# A helical minibinder against a Flavobacterium response regulator

The target was a response regulator transcription factor from Flavobacterium: MFKIALVDDHELFRKSLIFVLEQIETIEVVFDTNDGTLLLQYLQNNTVDLVLLDIQMPLMDGFTLCKKIKQLNTDIKILTVSQLTTKESIHQIFESGANGFFSKNSSTDSFKEAVLSMIEKDYYFDISLSDVVKEAMLWKATQNNDDQQINKDLLSPREKEIIFWSAKGLTCQQIADQLFISKRTVETHRKTIMDKTSCLNFIEVVVYGLKERIITLDDL

The starting design was a 64-residue minibinder: MFLERYRERYREFKENASEYEEERREELEWVFFLLELGYEYAIERGGKPLDILEELFEELEREL

Structure prediction before any mutation:
């Protein structure tokens, strides 16, 4: 059972979202709140795998909340629910530490995929927005001012393989099958990659892979 | 049934969308989306939690 927490200031939206999520047999909603401070307190003492939050909450800056969640525990995945579709806003979402976003303009079939992708791939974005997301990644990858030290020997050959196949959209299980290792080993490699690169989410790892020429935009 | 009532209310909402402030309209659109999604998932599971869906839909109708 994957444990999900929700943050949103609209009660009917939260109730409706809980109802939808409870139809997915592999997940459990363990906490919901309208107050990001209460969420952060809950996370200090309780296990949560995924936080769903509205980035545009009126009383709380959702970008700031994302950063604080990742400061507590980078293993917690964050899926934002948003109407934001510009390159700048999408870049800001991922720079804040969010692992993915779901647009309300997406099809109903996409919501279950979005939740499961956060668990299986560590990221999600709507395919209809893929060009905007790719442009945001490219823009970020070309920024010299990020001052991330790029060391050619930082990542092992196996870690580079994990990045390559992840960028092509394979799940952890599919990568495990491709490389003849366990799913858990793939997950451990992903965490090590993020630690080594100081990335908050796997989307930032993909940007790192573009900078290091481990992958190209055609691989996405 | 639920879908007929849902479609009627959604059509009415869209026809009157200009009467809502943008933020309010977007919130209601999200709730409509989630209730349709919840119905589809509930049907896939044999229709079991439809009472909760009806309650949520009645709450949405009161907010319109």
């Amino acid at each position: 059972m994957f444990k999900i927490a929700l943050v949103d200031d609209h009660e009917l939206f939260r109730k409706s979202l809980i109802f939808v999520l409870e139809q997915i047999e592999t997940i459990e909603v363990v906490f919901d709140t309208n107050d990001g401070t209460l969420l952060l307190q809950y996370l200090q003492n309780n296990t949560v795998d995924l936080v769903l939050l509205d980035i545009q909450m009126p009383l709380m800056d959702g970008f700031t909340l994302c950063k604080k969640i990742k400061q507590l525990n980078t293993d917690i995945k964050i899926l934002t629910v948003s109407q934001l579709t510009t390159k700048e806003s999408i870049h800001q979402i991922f720079e804040s530490g969010a692992n993915g976003f779901f647009s309300k303009n997406s099809s109903t079939d996409s919501f279950k995929e979005a939740v499961l992708s956060m668990i299986e791939k560590d990221y999600y974005f709507d395919i209809s927005l893929s060009d905007v997301v790719k442009e945001a990644m490219l823009w970020k990858a070309t920024q010299n001012n990020d001052d991330q030290q790029i060391n050619k020997d930082l990542l092992s050959p196996r870690e580079k393989e994990i990045i390559f196949w992840s960028a092509k959209g394979l799940t952890c299980q599919q990568i495990a099958d491709q490389l003849f290792i366990s799913k858990r080993t793939v997950e451990t490699h992903r965490k090590t990659i993020m630690d080594k690169t100081s990335c908050l989410n796997f989307i930032e790892v993909v940007v790192y892979g573009l900078k290091e020429r481990i992958i190209t935009l055609d691989d996405l | 049934m639920f879908l007929e009532r849902y479609r009627e209310r959604y059509r009415e909402f869209k026809e009157n969308a200009s009467e809502y402030e943008e933020e309010r309209r977007e919130e209601l659109e999200w709730v409509f989306f989630l209730l349709e999604l919840g119905y589809e998932y509930a049907i896939e599971r044999g229709g079991k939690p439809l009472d909760i869906l009806e309650e949520l839909f009645e709450e949405l109708e009161r907010e319109l």

The site combined a hydrophobic patch on the target (Leu12, Phe13, Leu17, Phe19, Val20, Phe102) with a polar rim including His10, Lys15, Gln23, Gln83 and Lys104. The binder covered it with its second and third helices. All structures and outcomes described here were computed, not measured.

## Trial 1: Phe33Asp/Pro49Gly

Compared with the starting design, the binder carrying Phe33Asp/Pro49Gly showed a predicted gain in affinity. Binder Phe33 had rested against target Phe102 and Thr108; aspartate kept only Thr108. In the binder's loop, glycine grazed target Phe19, which proline had contacted fully. These losses do not explain the gain, although binder Trp30 acquired a hydrogen bond to the backbone of target Lys104. The pair became part of the working design.

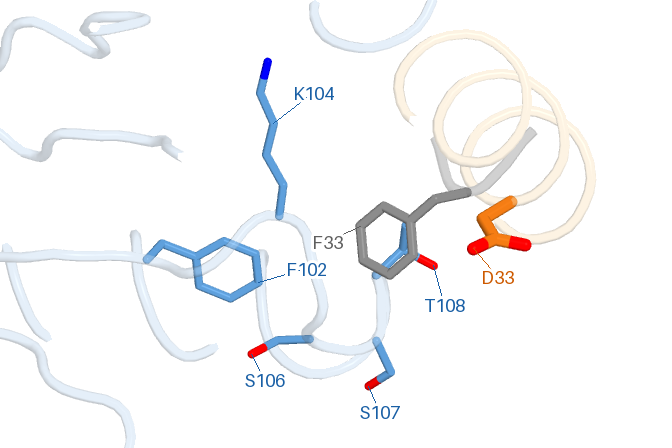
Phe33Asp near target Phe102, Lys104 and Thr108, with the old side chain gray, the new one orange and target residues blue. Only one of the repeated predictions is pictured each time, with dashes for its possible hydrogen bonds; the description keeps to bonds found in a majority of the models.

## Trial 2: Leu37Val/Leu60Ile

Leu37Val/Leu60Ile greatly impaired predicted binding. In the binder's second helix, Leu37 had reached target Val20, whereas the shorter valine met Thr108 instead. In the third, Ile60 retained leucine's contact with target Leu12. Both replacements branch at the beta carbon, which suits helices less well and may have disturbed the fit. Neither was kept.

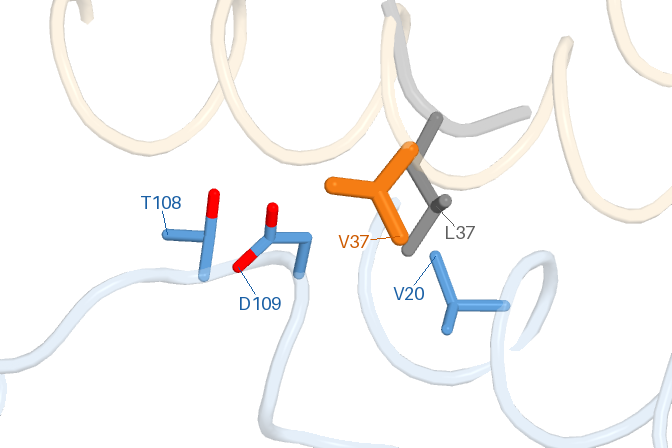
Leu37Val beside target Val20, Thr108 and Asp109.

## Trial 3: Glu26Ile/Trp30Phe

With Glu26Ile/Trp30Phe, the binder was predicted to hold the target more tightly. Position 26 exchanged a hydrogen bond to target Gln83 for packing against Gln83, Lys104 and Asn105. Binder Phe30 remained among target Phe13, Phe102, Thr108 and Phe111, but lost tryptophan's contacts with Lys104. That lysine now formed a salt bridge with binder Glu27, so the smaller ring may have made room for a charge pair. Both changes were carried forward.

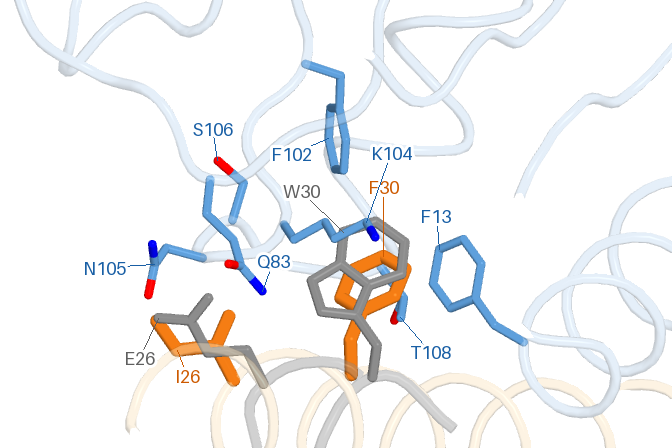
Trp30Phe and Glu26Ile among target Phe13, Gln83, Phe102, Lys104 and Asn105.

## Trial 4: Leu37Phe/Arg45Lys

With Leu37Phe/Arg45Lys in place, the modelled binder underperformed the working design. Binder Phe37 kept target Val20 and added Thr108 and Lys112. Binder Arg45 had lain against target Gln23 and hydrogen-bonded to its backbone; lysine made no lasting contact. Either that loss or crowding by the ring could have been responsible, and both changes were dropped.

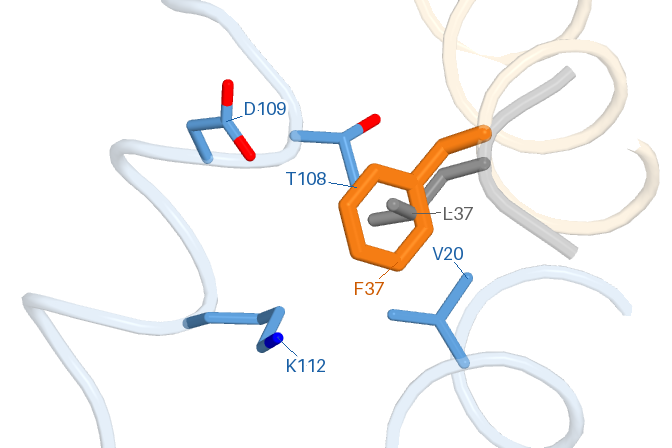
Leu37Phe beside target Val20, Thr108 and Lys112.

## Trial 5: Leu56Thr/Glu63Tyr

Under Leu56Thr/Glu63Tyr, the predicted interface became much weaker. Binder Leu56 had fitted against target Lys15 and Phe19, while threonine only skimmed Leu12, Lys15 and Ser16. Binder Tyr63 kept target Leu12 but gave up glutamate's hydrogen bond to His10. The third helix thus lost both a hydrophobic and a polar attachment, plausibly explaining the decline. The pair was rejected.

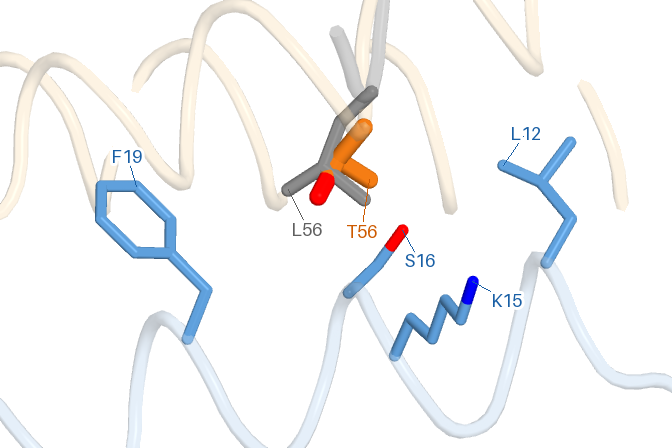
Leu56Thr facing target Leu12, Lys15, Ser16 and Phe19.

## Trial 6: Ile26Thr/Glu27Phe

The calculation estimated that Ile26Thr/Glu27Phe sharply diminished binding. Binder Thr26 still touched target Gln83 and Asn105, but not Lys104. Binder Phe27 lay against target His10 and Phe13, but could supply neither glutamate's hydrogen bond to His10 nor its salt bridge to Lys104. Releasing that lysine from both positions was a likely cost. The working design stood.

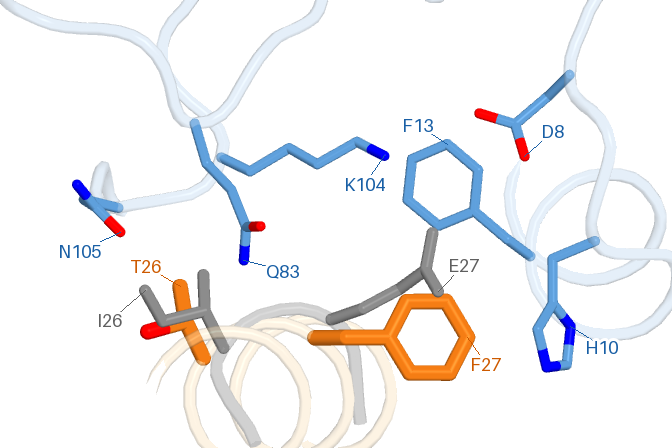
Glu27Phe and Ile26Thr near target His10, Phe13, Gln83, Lys104 and Asn105.

## Trial 7: Glu27Gln/Tyr41Asp

Relative to the working design, Glu27Gln/Tyr41Asp left predicted affinity about the same. Binder Gln27 hydrogen-bonded to target His10 and Lys104, sacrificing the salt bridge but removing a negative charge near target Asp8; these effects may have cancelled. Binder Asp41 kept tyrosine's contact with target Gln23 and added a salt bridge to Lys112. The pair was not adopted.

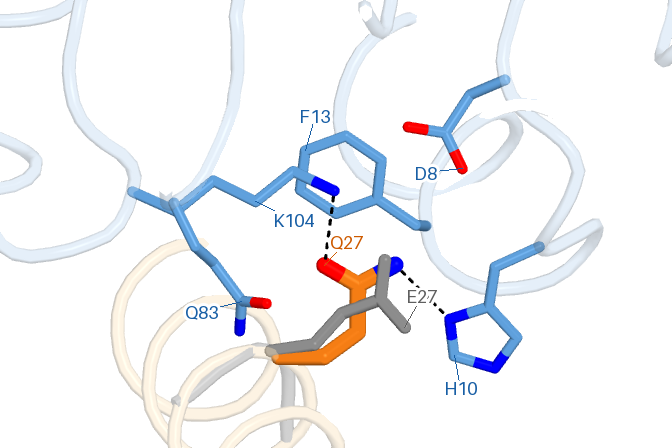
Glu27Gln beside target Asp8, His10, Phe13 and Lys104.

## Trial 8: Leu34Gln/Arg45Gln

Leu34Gln/Arg45Gln severely impaired modelled binding. Binder Leu34 had sat centrally, against target Phe13, Ser16, Leu17, Val20 and Thr108. Glutamine lost Phe13 and put an amide in largely nonpolar surroundings, where burying it was probably costly. Binder Gln45 still hydrogen-bonded to target Gln23, though without arginine's packing. Both changes were discarded.

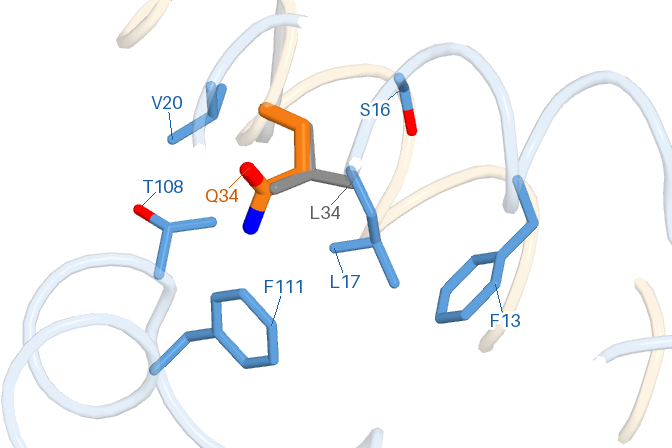
Leu34Gln among target Phe13, Ser16, Leu17, Val20 and Thr108.

## Trial 9: Tyr41Ile/Glu59Val

The Tyr41Ile/Glu59Val binder was predicted to bind far more loosely. Its Ile41 touched target Gln23, as tyrosine had. Its Val59 exchanged a salt bridge with target Lys15 for contact with Leu12, and its Leu37 came away from target Val20. The broken charge pair and two new beta-branched residues in helices could all have contributed. Neither change was retained.

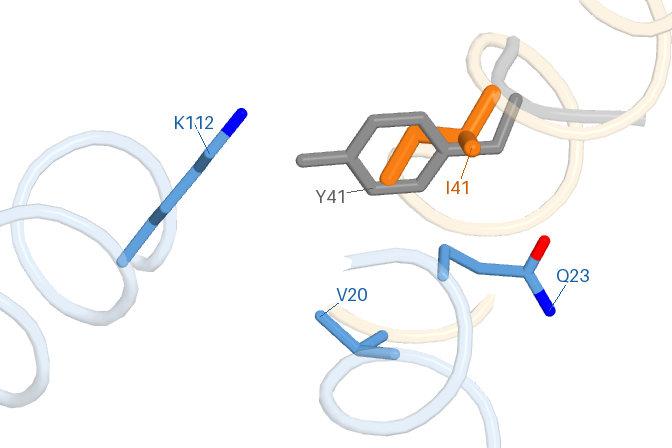
Tyr41Ile near target Val20, Gln23 and Lys112.

## Trial 10: Glu27Gln/Arg45Gln

With Glu27Gln/Arg45Gln in place, the binder roughly matched the working design in predicted affinity. Its Gln27 again hydrogen-bonded to target His10 and Lys104, while its Gln45 only brushed target Gln23. Arginine's hydrogen bond therefore seemed dispensable, pointing toward Leu34Gln as the main liability in trial 8. The working design was unchanged.

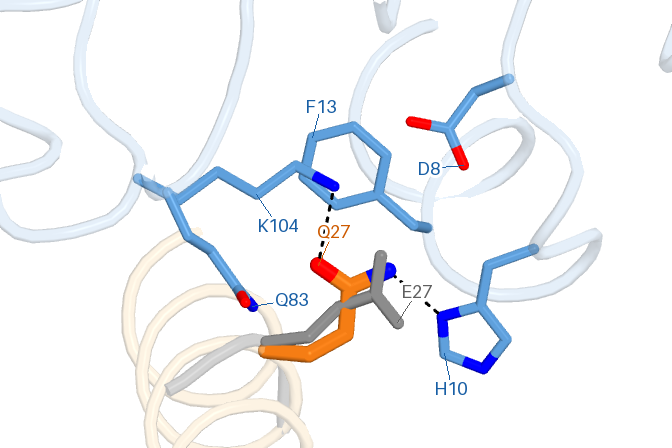
Glu27Gln near target Asp8, His10, Gln83 and Lys104.

## Trial 11: Arg25Gln/Glu27Thr

Under Arg25Gln/Glu27Thr, the computed interface became neither appreciably stronger nor weaker. Binder position 25 had no persistent target contact before or after. Binder Thr27 rested against target His10 and Phe13 and replaced the salt bridge with a hydrogen bond to Lys104. Like glutamine, it suggested that a neutral partner sufficed for this lysine. The pair was set aside.

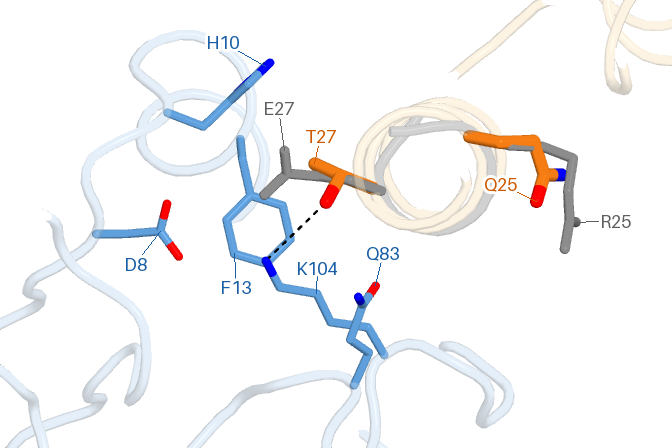
Glu27Thr and Arg25Gln, shown with target Asp8, His10, Phe13 and Lys104.

## Trial 12: Tyr41Met/Leu53Ala

The calculation estimated that Tyr41Met/Leu53Ala boosted binding. Binder Met41 kept target Gln23 and also reached Lys112, while binder Ala53 preserved leucine's contact with target Phe19. The binder's backbone at Gly38 and Ala42 gained hydrogen bonds to target Gln23. Slimmer side chains may have let the helices settle closer, though neither change was tested alone. Both joined the working design.

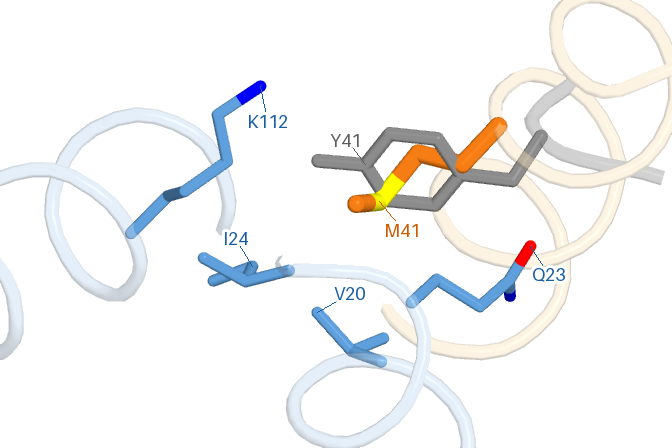
Tyr41Met beside target Val20, Gln23, Ile24 and Lys112.

## Trial 13: Leu56Phe/Leu60Tyr

Compared with the working design, the binder carrying Leu56Phe/Leu60Tyr showed a predicted loss of affinity. Its Phe56 added target Ser16 to Lys15 and Phe19. Its Tyr60 extended beyond target Leu12 to touch Lys15 and hydrogen-bond to Glu11. However, binder Ile26 lost target Gln83, Lys104 and Asn105, suggesting that bulk on the third helix displaced the second. The pair was rejected.

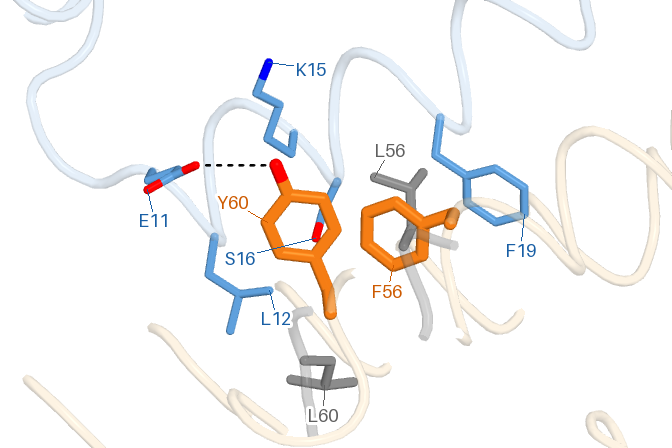
Leu56Phe and Leu60Tyr near target Glu11, Leu12, Lys15 and Phe19, with the old binder laid onto the new pose.

## Trial 14: Leu28Tyr/Asp33Asn

Leu28Tyr/Asp33Asn had little effect on predicted binding. Binder Tyr28 leaned on target His10, which leucine had only grazed, but binder Glu27 lost its packing against target His10 and Phe13, perhaps offsetting this. Binder Asn33 touched target Thr108 as aspartate had, so charge seemed unimportant there. Neither change was carried forward.

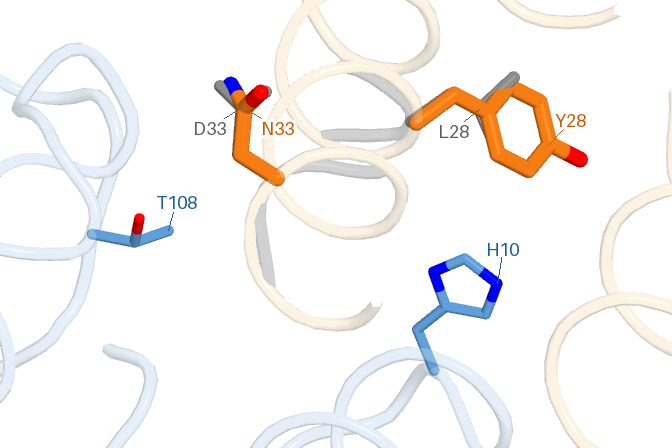
Asp33Asn and Leu28Tyr with target His10 and Thr108.

## Trial 15: Lys48Met/Leu60Val

The Lys48Met/Leu60Val binder was predicted to bind more loosely. Its loop position 48 scarcely met target Gln23 with either side chain, and its Val60 still touched target Leu12. The backbone hydrogen bonds from binder Gly38 and Ala42 to target Gln23 disappeared, although the local contacts do not show why. Both changes were dropped.

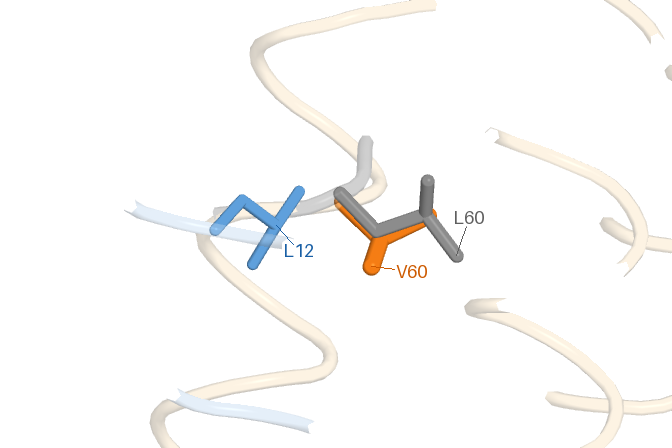
Leu60Val beside target Leu12.

## The final design

The best design emerged from trial 12 and carried Glu26Ile/Trp30Phe/Phe33Asp/Tyr41Met/Pro49Gly/Leu53Ala. It was predicted to bind far better than the starting design, with a confidently modelled interface.

Its sequence was: MFLERYRERYREFKENASEYEEERRIELEFVFDLLELGYEMAIERGGKGLDIAEELFEELEREL

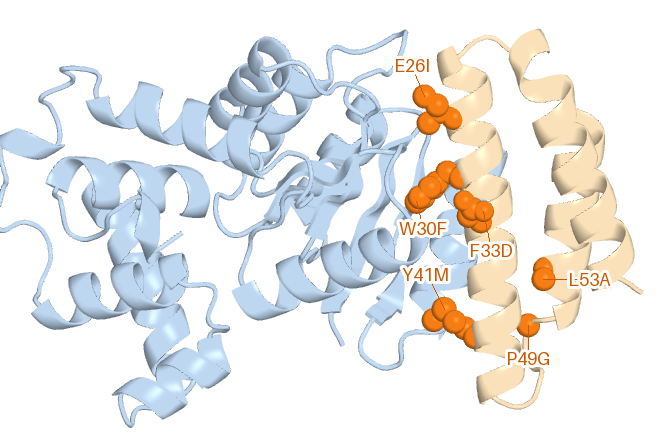
The final complex, with the target pale blue, the binder pale orange and side chains that differ from the start as orange spheres.

## What the target wants from a binder

Because the changes came in pairs, individual preferences remain inferences. The predictions favored a hydrophobic core on the binder's second helix: Phe30 among the target's aromatic rings, Leu34 over target Leu17 and Val20, and Leu37 against target Val20. On the third helix, they favored Leu56 against target Phe19 and Leu60 against target Leu12.

At the rim, they favored binder Ile26 along target Gln83, Lys104 and Asn105, and a hydrogen-bond acceptor at binder position 27 for target Lys104, with glutamate, glutamine and threonine all serving. The best design also paired its Glu59 with target Lys15 and its Glu63 with target His10. Its flexible Met41 and small Ala53 accompanied backbone hydrogen bonds to target Gln23, while position 33 accepted either aspartate or asparagine.

The predictions argued against a polar residue at binder position 34, against removing polar partners for target His10, Lys15 and Lys104, and against replacing binder leucines 37, 56 and 60 with beta-branched or aromatic residues, even where the larger rings added contacts.